The binder covered a stretch of β-sheet on a LytR/AlgR family response regulator transcription factor from Chryseobacterium, a surface where hydrophobic side chains lay among charged ones.

Target: MKSSGQRHRIDFNEILYVESIKDYVNIRTENEEFIVLDTLKSMEIQLSERFVRIHKFFIVNLDKIKSIGAKKVNFPGYEIPIGESYRAGLLDRLK

Starting minibinder, 86 residues: MPPLKMDVERIDENVLLIRVRVEDLSNLEKVIKELREKMKKMAKEYGVKDKERVEDVFEVLARVIKKVPPGFIIFVLMPVNDSSSQ

Structure prediction before any mutation:
């Protein structure tokens, strides 16, 4: 079956956020989760400019953010923490 | 009815594709226990020798499962070393 998940392919436009867990990254889309042996540093190089690192362990897609709280970024049904040192950079990207 | 389903497919000589769907999150401890059992069974069936890698994948899956709504499909690309165990 041909889709964004042609077994190993992920459309960047569908990604909500990427989380680092141990030696793996967890790539979250609207309906699916992909766990791959990779690093956030590598993911930052691969992902488009629409993605921003907001925490030591999280990269988010600016186009998918629902709202921003004091210490968290909200997606429909999900919350991702903002590292304090990352907050200013995140807010600059939202302007 | 089991709280999660897991399917495994070898997509090439060095990689297993693991698909996990959580059917019922009402008893998270039962879900995690079922996941561990299925991971052990998969490792035996596919001759996965690196027990630490299996444990690492299990731990990552367990963390992700706690955050997904029921009905989400979780895909894992797990590298494996083929070894002739016989």
């Amino acid at each position: 079956m041909k889709s964004s998940g042609q077994r190993h392919r992920i459309d960047f436009n569908e990604i909500l956020y990427v989380e680092s867990i141990k030696d793996y990254v967890n790539i979250r889309t609207e309906n699916e989760e992909f766990i791959v042996l990779d690093t956030l540093k590598s993911m930052e190089i691969q992902l488009s400019e629409r993605f921003v690192r907001i925490h030591k362990f999280f990269i988010v897609n600016l186009d998918k953010i629902k709202s921003i709280g004091a210490k968290k970024v909200n997606f429909p049904g999900y919350e991702i923490p903002i590292g304090e040192s990352y907050r200013a950079g995140l807010l600059d990207r939202l302007k | 009815m089991p709280p999660l389903k897991m399917d495994v497919e070898r997509i090439d000589e060095n990689v297993l594709l693991i698909r996990v769907r959580v059917e019922d999150l009402s008893n998270l401890e039962k879900v995690i226990k079922e996941l561990r059992e299925k991971m052990k069974k998969m490792a035996k069936e596919y001759g996965v020798k690196d027990k630490e890698r299996v444990e690492d994948v299990f731990e990552v899956l367990a963390r992700v499962i706690k955050k997904v709504p029921p009905g989400f499909i979780i895909f894992v690309l797990m590298p494996v070393n083929d070894s002739s165990s016989q």

The binder's third strand paired with the target's backbone at Glu33 and Ile35. Its second helix lay across the target's Ile21, Tyr24 and Ile35, with salt bridges to Lys22 and Glu19. All the structures and binding effects we will discuss were computed, and none was measured.

## Round 1: Helix and strand

Consider E59H, V60I and V76L, which together were predicted to worsen binding. The binder's His59 gave up the salt bridge to the target's Lys22, and Ile60 kept Tyr24 and Ile35 but lost Ile21 and Lys22. Leu76 met Ile35 as valine had. The helix's loosened hold was a plausible cause, and the starting design remained the running best.

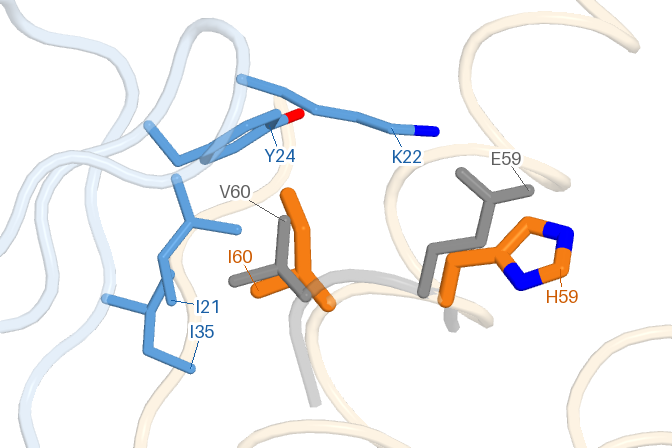
V60I and E59H near the target's Ile21, Lys22, Tyr24 and Ile35, with old side chains gray, new ones orange and target residues blue. Here and below, any dashes link polar atoms that lie close in one sampled model; only those that persist from model to model count as bonds in the text.

## Round 2: Position 76

The V76M variant engaged the target more strongly in the prediction than the running best did. Valine had reached only the target's Ile35, whereas methionine also lay against Tyr24. Its long, flexible side chain probably filled that hydrophobic patch better. We carried this mutation forward.

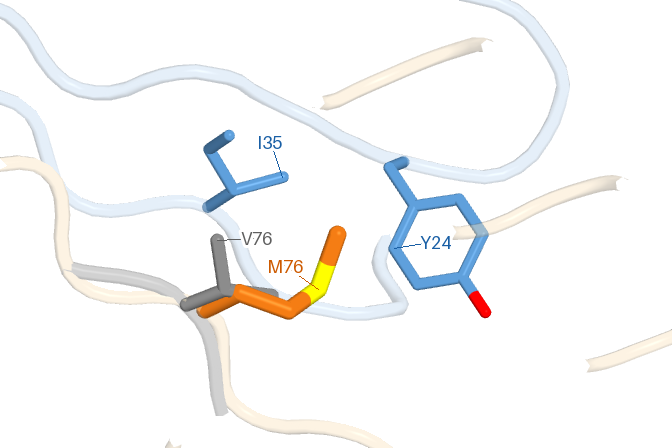
V76M beside the target's Tyr24 and Ile35.

## Round 3: Positions 61, 72 and 77

The L61K, F72Y and L77F variant was expected to bind far less tightly than the running best. No reliable bound arrangement emerged, so there were no new contacts to read. Lys61 may have disturbed the binder's core, or Phe77 may have crowded the target's Val36, where leucine had rested. All three were dropped.

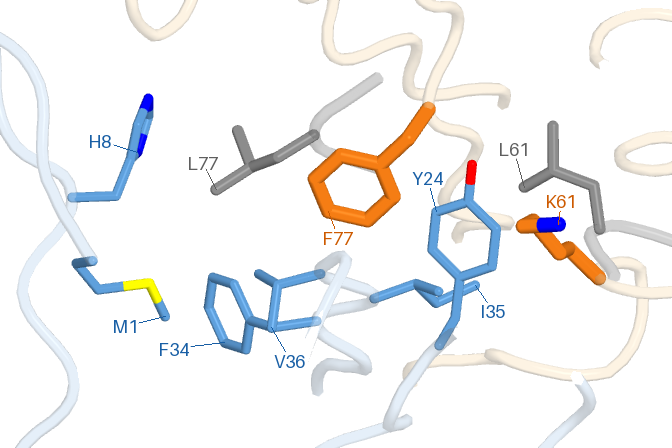
L77F and L61K, laid onto the earlier design's pose, near the target's Phe34, Ile35 and Val36.

## Round 4: Positions 57, 67 and 73

Under V57A, K67S and I73K, predicted affinity moved upward. The binder's position 67 traded a salt bridge with the target's Glu19 for hydrogen bonding to Arg28, where a neutral serine plausibly fitted better than another positive charge. Lys73 kept the backbone bond to Glu33, and Ala57, like valine, only grazed Tyr24. We kept all three, without knowing which mattered.

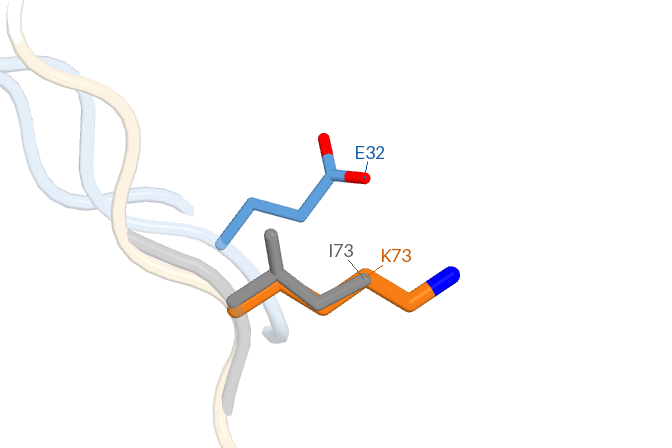
I73K beside the target's Glu32.

## Round 5: Positions 67, 72 and 74

Consider S67A, F72V and I74E, which lowered the computed affinity. Ala67 lost the bond to the target's Arg28, and Val72 made only glancing contact. Glu74 gave up packing against Glu33 and Ile35 and brought a negative charge near Glu32. The binder shifted and lost its backbone pairing with Glu33, perhaps through repulsion. We kept none of these.

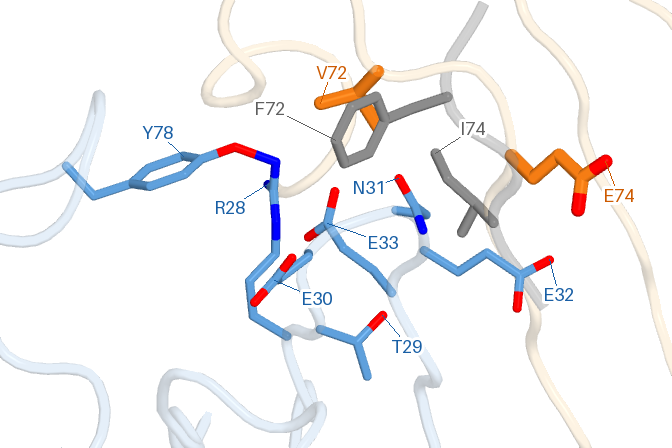
F72V and I74E near the target's Glu30, Asn31, Glu32 and Glu33.

## Round 6: Two threonines

The D56T and F75T variant engaged the modelled target more strongly than the running best did, and took its place. The binder's Thr56 gave up a salt bridge with Lys22, but escaped the like charge of Asp23 and rested against Lys22 and Tyr24. Thr75, a residue well suited to strands, kept the backbone bonds and the Phe34 contact, while the binder's Lys73 now leaned on Glu32. Either mutation could have helped.

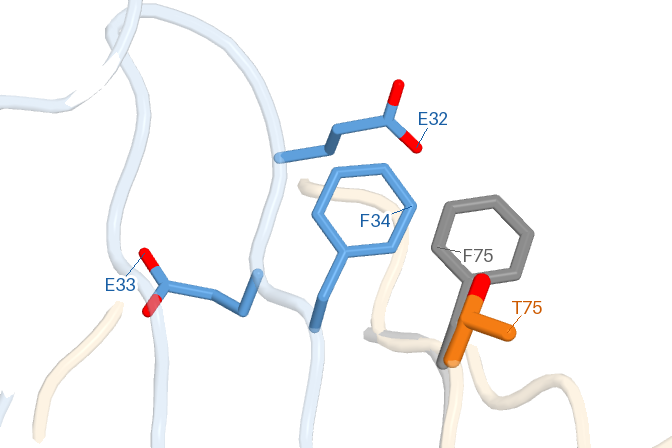
F75T beside the target's Glu32, Glu33 and Phe34.

## Round 7: Positions 3, 72 and 82

The P3S, F72G and D82P variant was expected to bind more tightly than the running best, and we carried it forward. None of the new residues touched the target steadily, although the binder's Pro79 gained contact with Tyr24. Phe72 had lain against the target's polar Glu30 and Asn31, and removing it may have let the strand settle. The contacts offered no firm explanation.

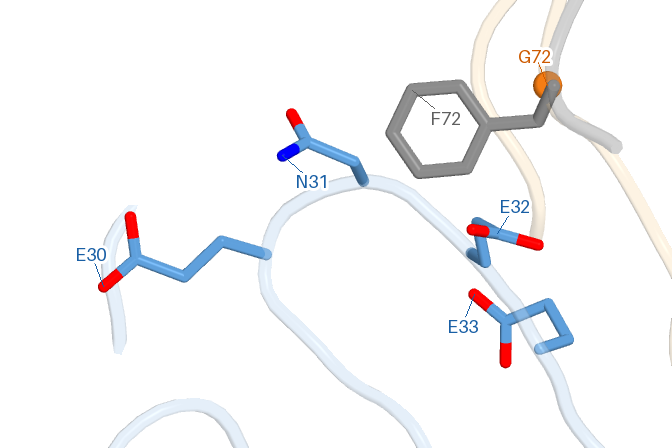
F72G near the target's Glu30, Asn31, Glu32 and Glu33.

## Round 8: Positions 59 and 74

Under E59D and I74R, modelled affinity moved downward, and we dropped the pair. Asp59 preserved the salt bridge to the target's Lys22. Arg74 gained one with Glu33 but stopped packing against Ile35, and the binder's helix lost contacts at Val60, Val64 and Ser67. With both charges now tried, position 74 seemed to need a hydrophobic side chain.

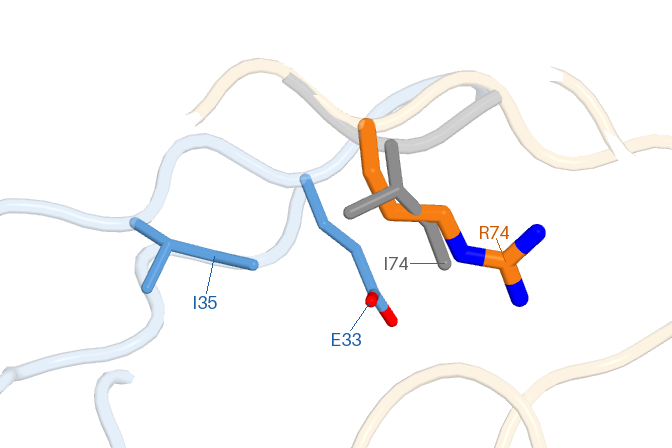
I74R beside the target's Glu33 and Ile35.

## Round 9: Positions 19, 59 and 79

Consider R19N, E59Q and P79F, which weakened predicted binding and were set aside. Gln59 reduced the salt bridge with the target's Lys22 to a hydrogen bond, and Phe79 kept Leu37 but lost Tyr24. Either loss could have mattered. The binder's position 19 had only brushed Gln6 to begin with.

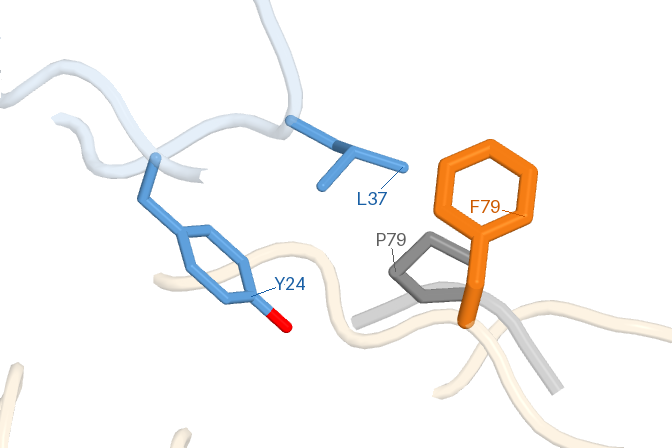
P79F beside the target's Tyr24 and Leu37.

## Round 10: Positions 12 and 17

The D12E and L17F variant engaged the target about as strongly, by computation, as the running best, which stayed in place. The binder's Phe17 found the target's His8, but Pro79 slipped off Tyr24, and position 12 remained out of contact. The new peripheral contact brought no apparent net gain.

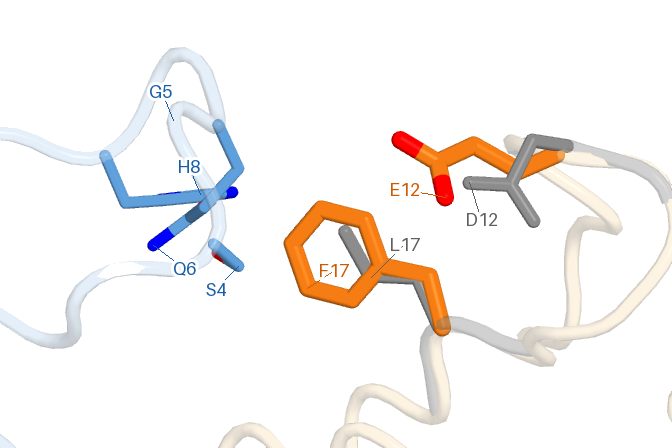
L17F and D12E near the target's Gln6 and His8.

## Round 11: Positions 11, 15 and 68

The I11V, V15T and V68A variant was expected to bind about as well as the running best, and was not kept. The binder's positions 11 and 15 made no lasting target contact. Ala68 only skimmed the target's Arg28 and Glu33, suggesting that valine's packing against Glu33 had contributed little.

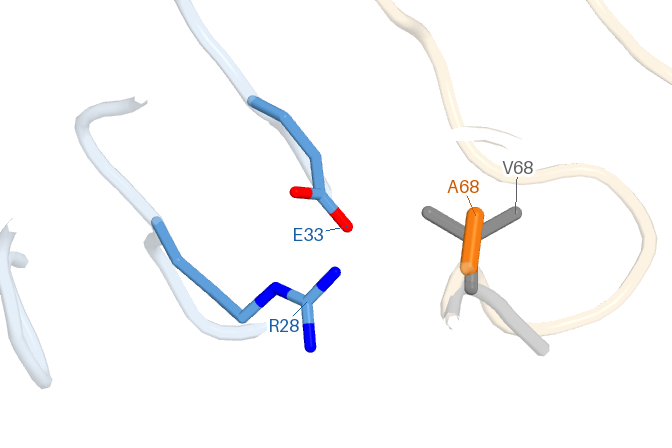
V68A near the target's Arg28 and Glu33.

## Round 12: Positions 12 and 75

Under D12A and T75R, predicted affinity hardly moved, so the running best stood. Arg75 added a salt bridge to the target's Glu32 while keeping the backbone bonds and the Phe34 contact. Exposed charges pay to shed water, which may have cancelled the benefit. The binder's Ala12 stayed clear of the target.

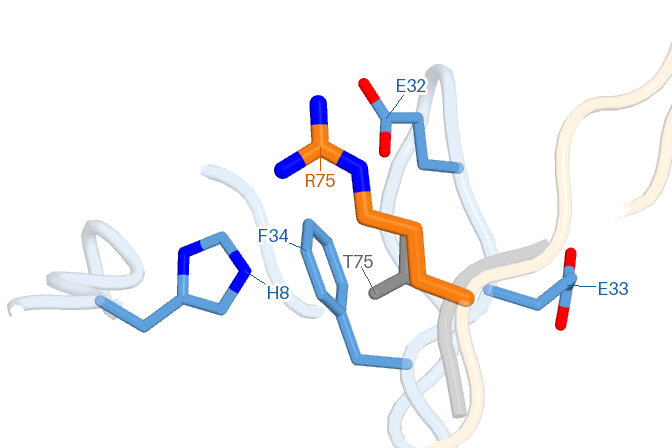
T75R beside the target's Glu32, Glu33 and Phe34.

## Round 13: Positions 11 and 76

Consider I11M and M76Y, which sharply worsened predicted binding and were discarded. Tyr76 still met the target's Tyr24 and Ile35, and even added a hydrogen bond to Tyr24. But the binder's Thr56 lost Lys22 and Tyr24, and Val60 lost Tyr24. Since Met11 made no steady contact, the likelier cause was the rigid ring wedging the helix away.

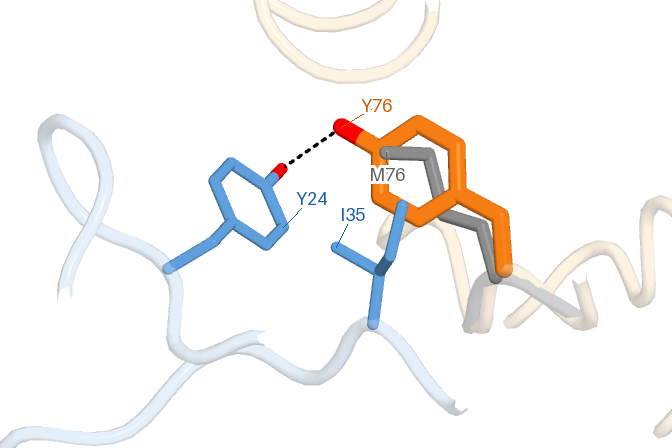
M76Y beside the target's Tyr24 and Ile35.

## Round 14: Positions 11, 12 and 76

The I11N, D12Q and M76W variant engaged the modelled target far less strongly than the running best did, and was also discarded. Trp76 reached the target's Tyr24 and Ile35, but the binder's Thr56 came off Tyr24, and Val64 and Val68 came off Glu33. Asn11 merely brushed Gln6, and Gln12 made no steady contact. Again, we could suspect too much bulk at position 76.

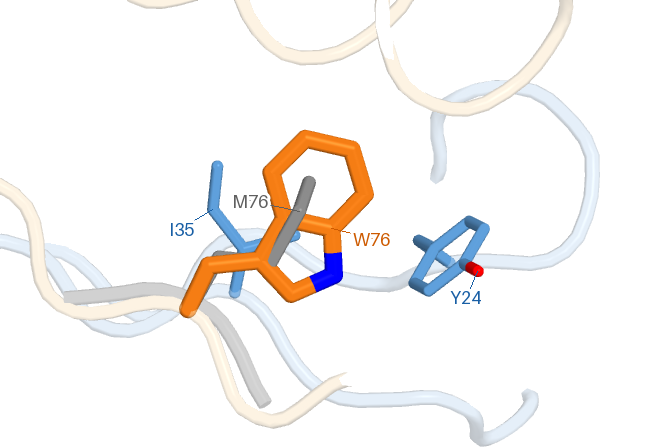
M76W beside the target's Tyr24 and Ile35.

## Round 15: Position 11

The I11V variant was expected to bind about as well as the running best, which we retained. Neither side chain held any steady contact with the target, so trimming a methyl group here plausibly left the interface alone.

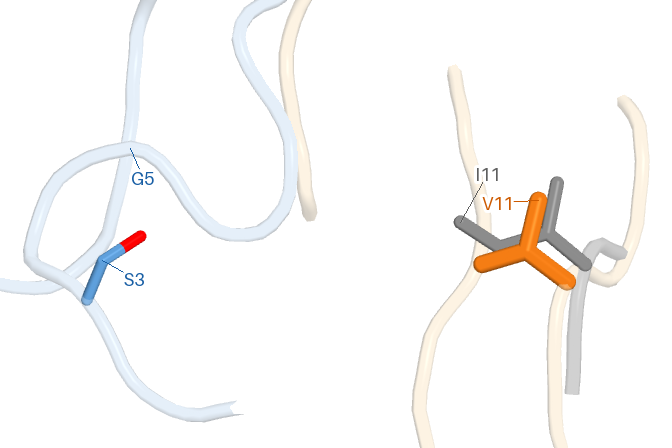
I11V with the target's Ser3 and Gly5.

## Round 16: Positions 56, 63 and 75

Under T56K, R63Y and T75R, computed affinity stayed roughly level, and the running best stood. Lys56 exchanged packing against the target's Lys22 and Tyr24 for a salt bridge with Asp23. Tyr63 replaced the salt bridge to Glu19 with a hydrogen bond and kept Ile21, while Arg75 again paired with Glu32. Gains and losses may have balanced.

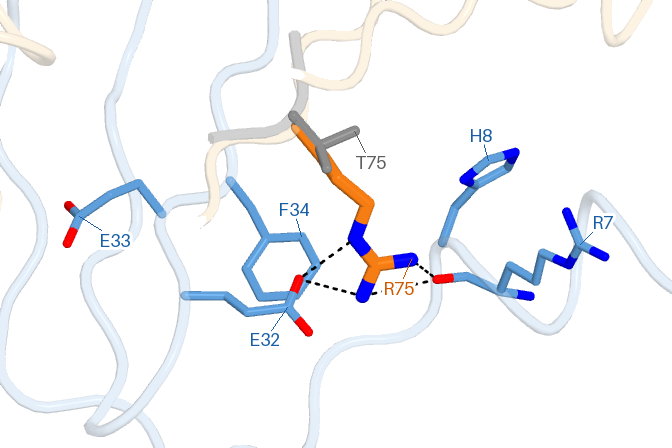
T75R near the target's His8, Glu32, Glu33 and Phe34.

## Round 17: Positions 11, 68 and 73

Consider I11V, V68A and K73L, which left predicted binding about the same and were not adopted. Val11 stayed out of contact, and Ala68 again loosened its touch on the target's Glu33. Leu73 rested against Glu32 and bonded to the Glu33 backbone just as lysine had, suggesting that the positive charge was dispensable.

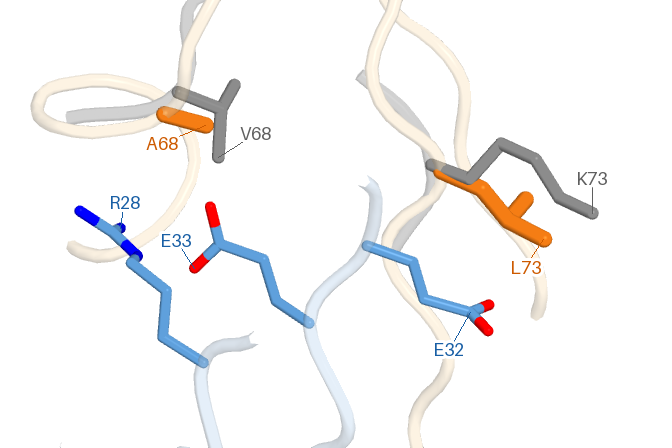
K73L and V68A near the target's Arg28, Glu32 and Glu33.

## What this surface asked of a binder

The best design overall came from round 7 and carried P3S, D56T, V57A, K67S, F72G, I73K, F75T, V76M and D82P. It was predicted to bind far better than the start, with a confidently modelled interface.

Final design: MPSLKMDVERIDENVLLIRVRVEDLSNLEKVIKELREKMKKMAKEYGVKDKERVETAFEVLARVIKSVPPGGKITMLMPVNPSSSQ

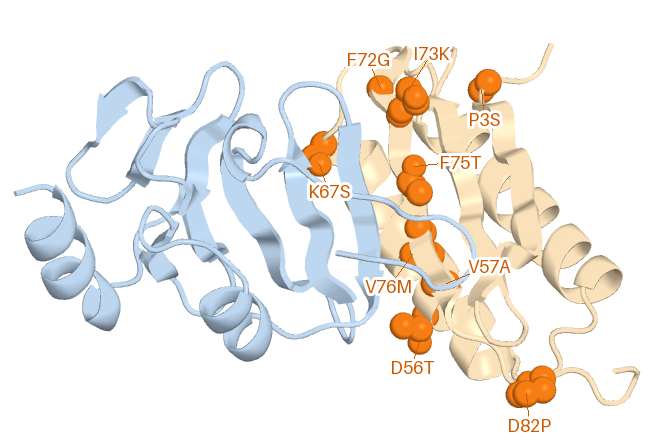
The whole final complex, with the target pale blue, the binder pale orange and side chains that differ from the start as orange spheres.

The predictions favored a binder strand paired through residues 73, 75 and 77 with the backbone of the target's Glu33 and Ile35. Beside it, the binder's Val60, Val64, Ile74 and Met76 covered the patch around Tyr24 and Ile35, with Pro79 reaching Leu37. The clearest preference was for flexible, hydrophobic methionine at 76.

At the rim, the favored design had neutral Thr56 near the target's Asp23, acidic Glu59 against Lys22, Arg63 pairing with Glu19, small polar Ser67 at Arg28, and glycine at 72. Positions 68, 73 and 75 tolerated some variety, and added salt bridges brought no net gain.

The changes to avoid, on these predictions, were aromatic rings at 76, either charge at 74, and loss of the acid at 59, although each was tested only alongside other mutations.